# Minibinder variants against a putative transcriptional regulator

The target is a putative transcriptional regulator from Cyanobacteriota.

Target sequence: MAKKPLSPLKKLRMLQNLTQKELADILGVTQDTVANWERGRAIPRLTIPQFKTLLVVLKVAPEELPDDFSPPRTYSEDTSIMQSEDN

Starting binder sequence: SNNNSSSFSNKKKKLGPGRYRIELVKDGEKDEEFLRLPIILELEGKSVDEIAKDAVRQIREKYGVELSEEEIEAIAFIVEQILKAQ

Predicted structure:
Amino acid sequence: MAKKPLSPLKKLRMLQNLTQKELADILGVTQDTVANWERGRAIPRLTIPQFKTLLVVLKVAPEELPDDFSPPRTYSEDTSIMQSEDN
Amino acid sequence: SNNNSSSFSNKKKKLGPGRYRIELVKDGEKDEEFLRLPIILELEGKSVDEIAKDAVRQIREKYGVELSEEEIEAIAFIVEQILKAQ
Repeated sequence: MAKKPLSPLKKLRMLQNLTQKELADILGVTQDTVANWERGRAIPRLTIPQFKTLLVVLKVAPEELPDDFSPPRTYSEDTSIMQSEDN
Repeated sequence: SNNNSSSFSNKKKKLGPGRYRIELVKDGEKDEEFLRLPIILELEGKSVDEIAKDAVRQIREKYGVELSEEEIEAIAFIVEQILKAQ
């Protein structure tokens, strides 16, 4: 019934035929870090070199890379605080 | 003269008019191994939906692999991008 929206990062990564592990290795992070970004469990924190690398491997311009890798949220709740009570 | 050396972005290959070979990557759950699943897309005279459904059927029938709803949506997205590049 409920449709799970696709993470913007996941679709771009899969378009380039990269696994989570491969993307993680390229960026110098753990696979778990990439998984958490795609599931919305963590906000991405990238260094400038990592950001540049991400653009290259995903083959996107900076404006094509979303600011949030999480699956889309409902619009009526977009005004809530990003620091929700997640551990 | 030069053919590309290996690159992850080079996994999509045109085989002929309206025919492409792609590889779908399927992530494993929690420490499980990932899969790479080659499929053939035939685009001519077909909608995005038809092409995506055929890709899902190929994977299930050829490899016995079940795809999540997210993975099916990703296939449709990949098909859309290939069609836009036409």

All structures here are computed, and the effects on binding are predictions that no experiment has tested.

1. Binding to the target is examined for E70->D, and the prediction is a gain over the parent (the best design so far, here the starting binder). In the binder's second helix, E70 rests against target K4 and forms a salt bridge with K10. Aspartate keeps both and also packs against target L6 and K10, so the shorter acid may fit this basic patch more snugly. The variant becomes the parent.

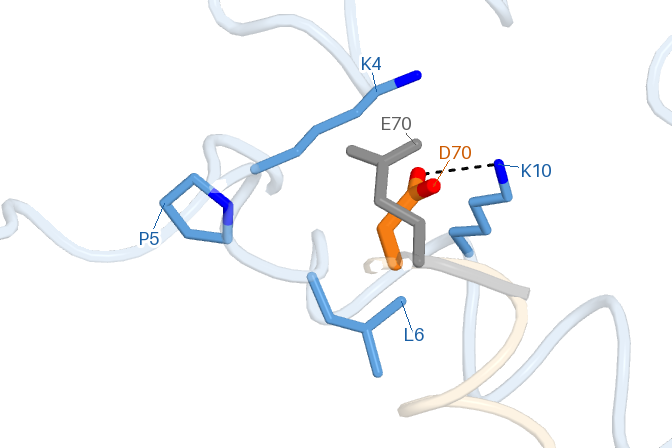
E70->D beside target K4, L6 and K10, with the old side chain gray, the new one orange and target residues blue. Only one of the repeated predictions is pictured each time, with dashes for its possible hydrogen bonds; a bond that most other predictions lack is treated as absent in the text.

2. Consider D27->W: predicted affinity is sharply lowered relative to the parent. Binder D27, in a loop, forms a salt bridge with target R13 and a hydrogen bond to the Q20 backbone. Tryptophan removes the charge and adds a bulky ring, either of which could explain why the binder can no longer be placed reliably.

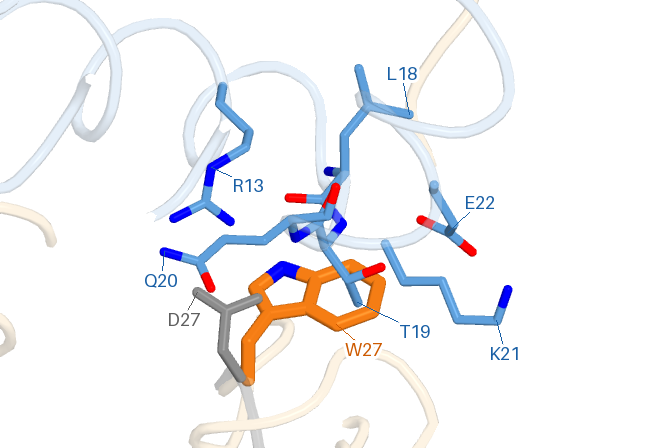
D27->W laid onto the parent's pose, near target R13, T19 and Q20.

3. For the E23->L variant, predicted affinity falls steeply. E23, on the binder's second strand, hydrogen-bonds to target N17, which a leucine side chain cannot do. No convincing complex emerges, suggesting that this polar contact matters.

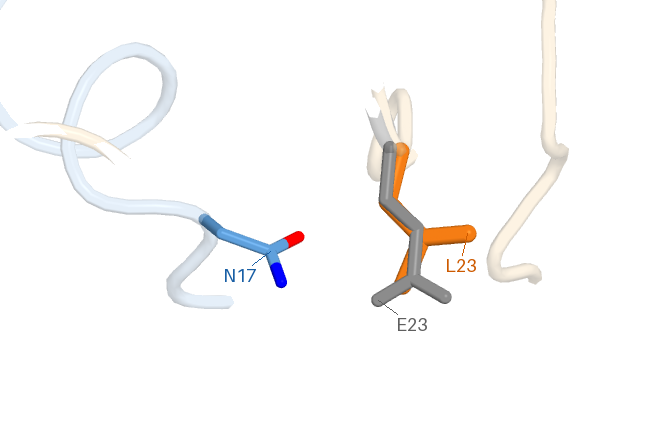
E23->L next to target N17.

4. The S5->G/S9->L/F34->P/A85->E variant is weighed against the parent, and its predicted binding is better. Binder L9 grazes target L15, where serine had no lasting contact, and P34 lies against target T19 as phenylalanine did. Positions 5 and 85 have no persistent partner before or after. Elsewhere, binder F8 gains target L15 while binder V25 loses target L18. No single mutation can take the credit, and all four are carried forward.

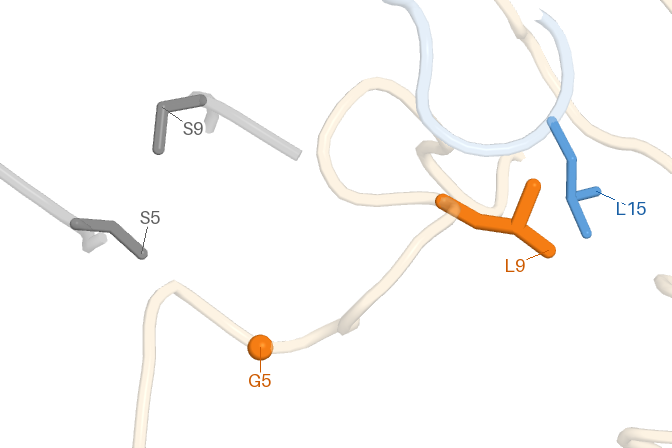
S9->L and S5->G with target L15, the old binder laid onto the new pose.

5. Incorporating V25->N is predicted to reduce affinity greatly. V25 sits on the binder's second strand against target M14, N17 and T19. Asparagine is similar in size but polar and less suited to a strand, so it plausibly spoils that packing, though the variant's binding mode is uncertain.

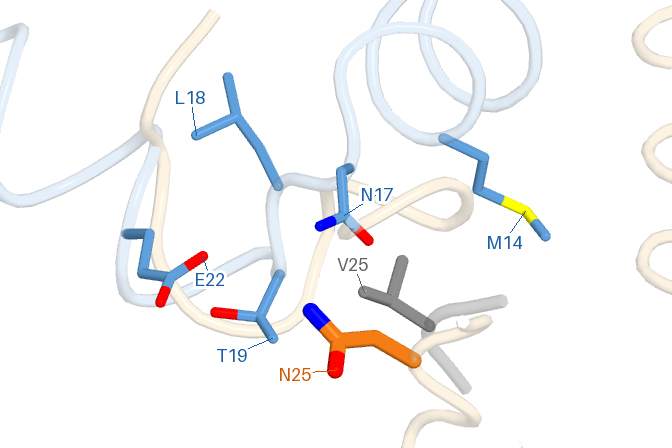
V25->N laid onto the parent's pose, among target M14, N17 and T19.

6. The D27->E variant is expected to bind far more weakly than the parent, and it yields no dependable model of the complex. The charge survives, so charge alone seems insufficient. The extra methylene may keep the carboxylate from meeting target R13 and the Q20 backbone together.

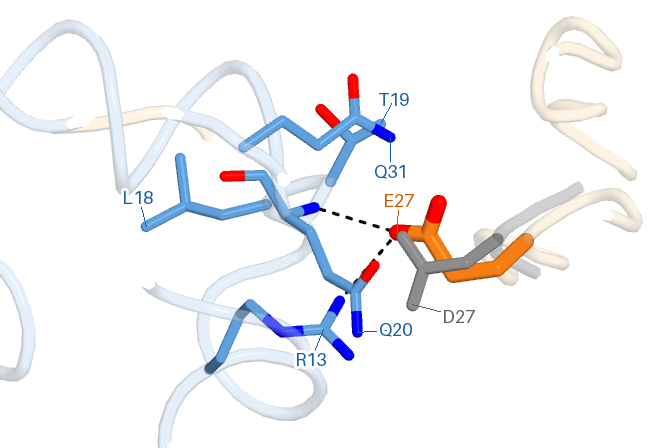
D27->E with target R13, Q20 and Q31.

7. For S7->L/F8->R/V25->I/G64->K, the computed result is a large loss of binding. In the parent, S7 touches target K59, F8 lies on target L15 with a backbone hydrogen bond to Q16, and G64 has no stable partner. Isoleucine may crowd the spot that binder V25 fills beside target M14, N17 and T19, but with four changes and no trustworthy structure, the cause stays open.

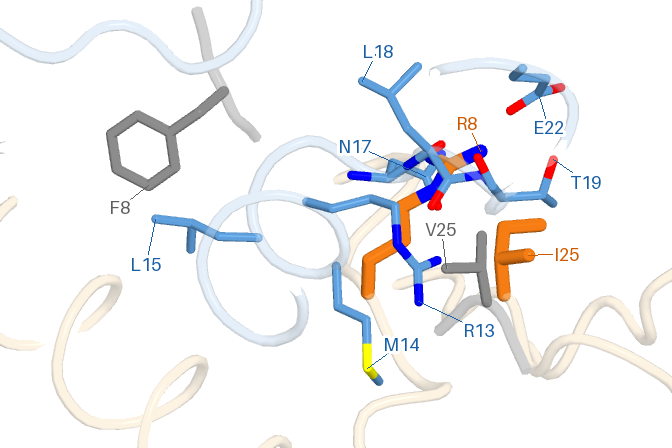
F8->R and V25->I laid onto the parent's pose, near target M14, L15, N17 and T19.

8. Consider E73->L: modeled affinity is much lower than the parent's. On the binder's second helix, leucine keeps the glutamate's contact with target L6 and adds K3. However, binder D70 loses its packing on target K4 and its salt bridge to K10, and binder A74 loses target L6. A new hydrogen bond from the binder's G28 backbone to target Q31 does not compensate. The acid probably helps hold the helix against this lysine-rich stretch.

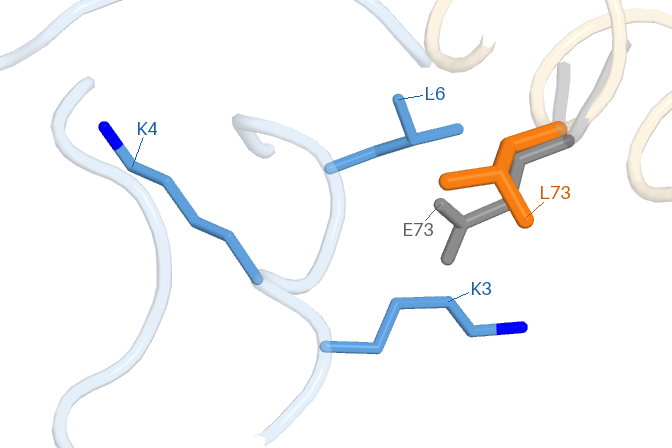
E73->L with target K3, K4 and L6, the old binder laid onto the new pose.

9. For the D27->A variant, predicted affinity drops far below the parent's, with no well-defined complex. Alanine is unlikely to clash, which points to the missing carboxylate and its bonds to target R13 and Q20.

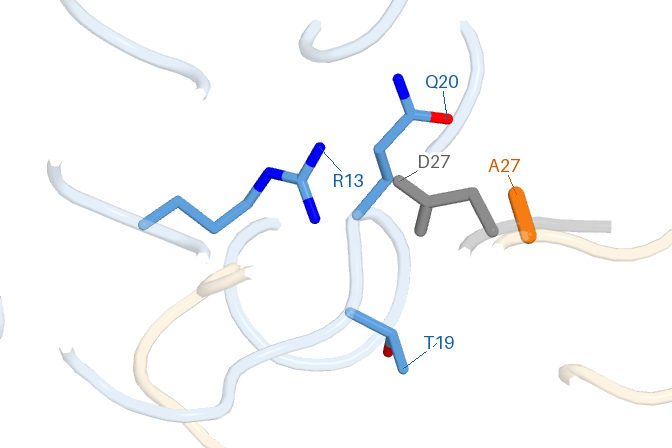
D27->A laid onto the parent's pose, by target R13, T19 and Q20.

10. Set against the parent, the E69->K variant is judged much worse in predicted binding. E69, on the binder's second helix, touches target K3, whereas lysine finds no steady partner. Binder D70 also stops packing on target K4, and binder E73 and A74 come off target L6. Repulsion from the target's lysines is a likely reason.

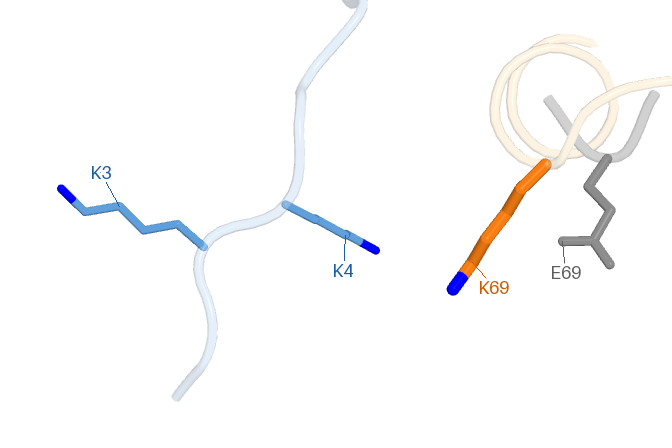
E69->K near target K3 and K4.

11. Incorporating L24->I is predicted to boost affinity. On the binder's second strand, leucine only brushes target M14 and N17, and isoleucine brushes M14 alone, so the contacts do not explain the gain. A beta-branched residue may steady the strand carrying E23 and V25. This variant is the new parent.

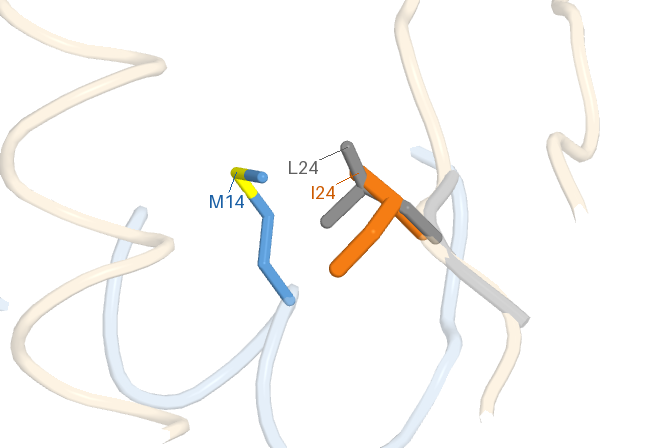
L24->I beside target M14.

12. The K11->S/D27->T/R36->L/F77->I variant is expected to show much weaker binding, and its placement is unresolved. Binder K11 only skims target N17, but the other mutations remove more: the D27 salt bridge to target R13, the third-strand R36 bonds to target N17 and E22, and the F77 ring that covers target K11, L12 and L15. Their separate costs cannot be told apart.

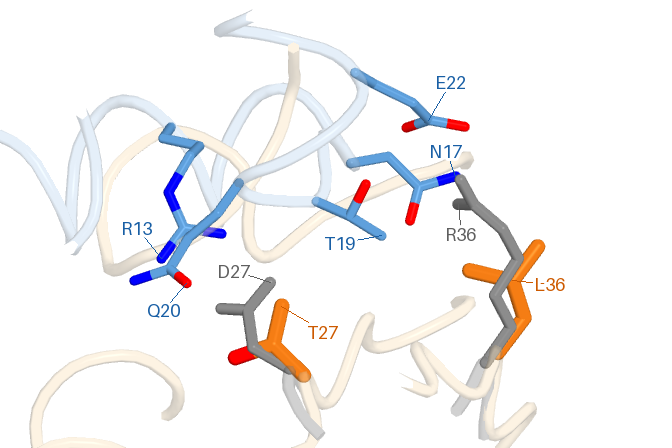
R36->L and D27->T laid onto the parent's pose, with target R13, N17, Q20 and E22.

13. When binding is examined for F8->L, the prediction is a loss relative to the parent. In this parent, loop residue F8 only lightly touches target Q16 and N17. Leucine packs against target L15 and makes a main-chain hydrogen bond with it, while binder L9 leaves target K59. These exchanges do not clearly account for the loss.

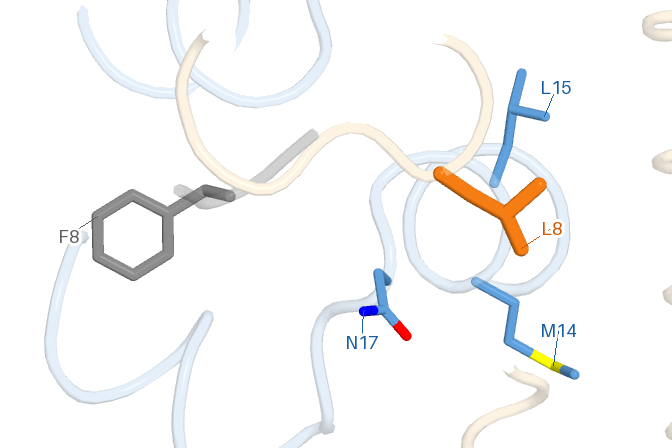
F8->L with target M14, L15 and N17, the old binder laid onto the new pose.

14. Consider D27->Y: computed affinity is greatly lowered, and no credible arrangement is found. Tyrosine can hydrogen-bond, but it is neutral and probably too long to reproduce the aspartate's hold on target R13 and Q20.

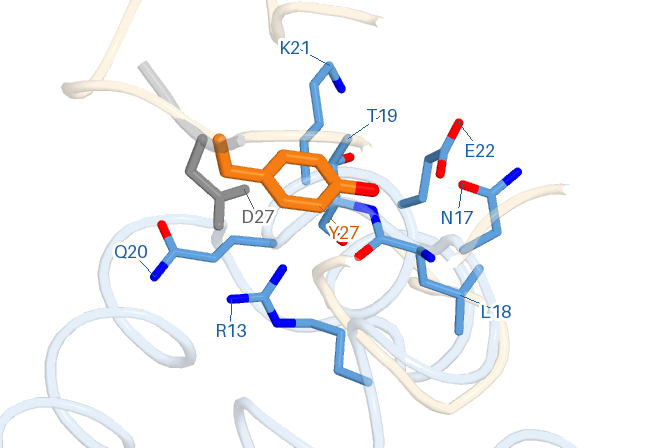
D27->Y laid onto the parent's pose, near target R13, T19 and Q20.

15. For the V25->D variant, predicted affinity falls heavily. Of valine's target partners M14, N17 and T19, aspartate retains only T19. The binder shifts: its E23 loses the hydrogen bond to target N17, its R36 loses the one to the N17 backbone, and its L9 leaves target K59, although its G28 backbone gains a bond to target Q31. As with asparagine, a polar group seems ill suited to this packing site.

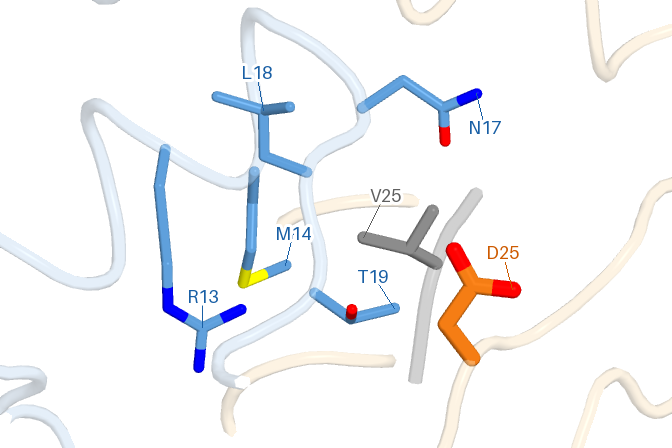
V25->D among target M14, N17 and T19.

16. The F8->R variant is compared with the parent, and its predicted binding is about equivalent. Arginine trades phenylalanine's light contacts for a backbone hydrogen bond to target Q16 and a salt bridge with target E64. Binder L9 moves from target K59 to L15, and binder N10 and D70 gain hydrogen bonds to the target backbone. The loop may be too mobile for its new contacts to add much, and the parent is kept.

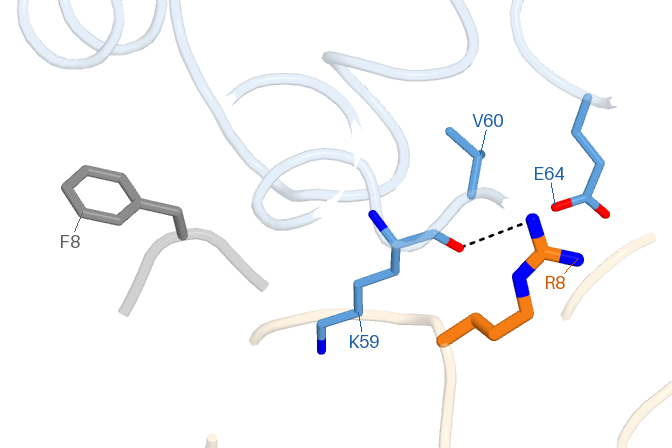
F8->R with target K59, V60 and E64, the old binder laid onto the new pose.

17. Incorporating I24->V/E69->K/A74->K/Q81->S is predicted to cut affinity severely, leaving no reliable complex. In the parent, I24 grazes target M14 and E69 grazes target K3 and K4, while A74 nestles against target L6 and M14 and Q81 against target L15. E69->K was already damaging alone in an earlier parent, and a long, charged residue at binder position 74 could well add to the harm.

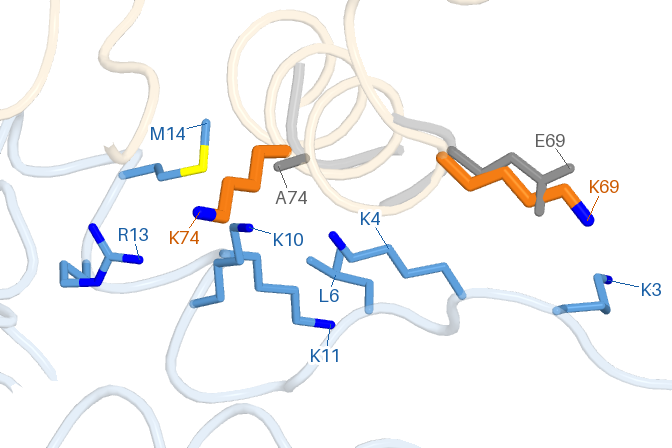
A74->K and E69->K laid onto the parent's pose, near target K3, K4, L6 and M14.

18. The D27->G variant is expected to bind far more weakly than the parent, and its position on the target is uncertain. Glycine offers no side chain to target R13 or Q20 and may also loosen the binder's loop.

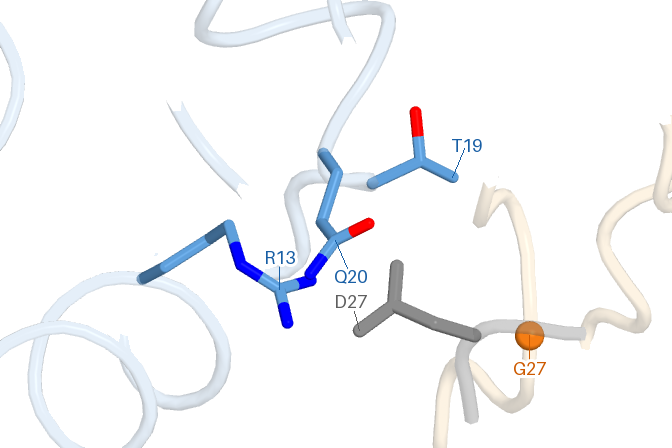
D27->G by target R13, T19 and Q20.

The best design overall is variant 11, which carries S5->G/S9->L/L24->I/F34->P/E70->D/A85->E. It is predicted to bind far better than the starting binder, and its interface is modeled with confidence.

Final binder sequence: SNNNGSSFLNKKKKLGPGRYRIEIVKDGEKDEEPLRLPIILELEGKSVDEIAKDAVRQIREKYGVELSEDEIEAIAFIVEQILKEQ

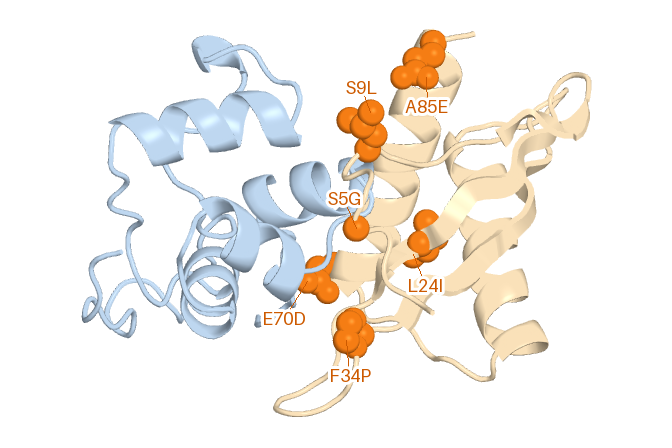
The final complex, with the target pale blue, the binder pale orange and side chains that differ from the start as orange spheres.

The predictions favor a binder that matches the target's R13 to E22 stretch closely. Binder position 27 needs aspartate, facing target R13 and the Q20 backbone: despite the like charge of target E38 nearby, every replacement tried fares far worse, even glutamate. Binder position 25 prefers nonpolar valine to asparagine or aspartate, with isoleucine favored over leucine at 24. Binder E23 and R36 supply hydrogen bonds to target N17, and R36 also pairs with target E22, though R36 is never mutated alone.

Along the binder's second helix, the predictions favor acids at 69, 70 and 73 facing the target's lysine-rich N-terminal region, with aspartate preferred to glutamate at 70. Binder A74, F77, I78 and Q81 cover the greasy surface of target L6, L12, M14 and L15, although their individual contributions are untested. Avoid placing positive charge opposite the target's lysines or trading interface acids for leucine, and do not assume that extra contacts from the binder's N-terminal loop will raise predicted affinity.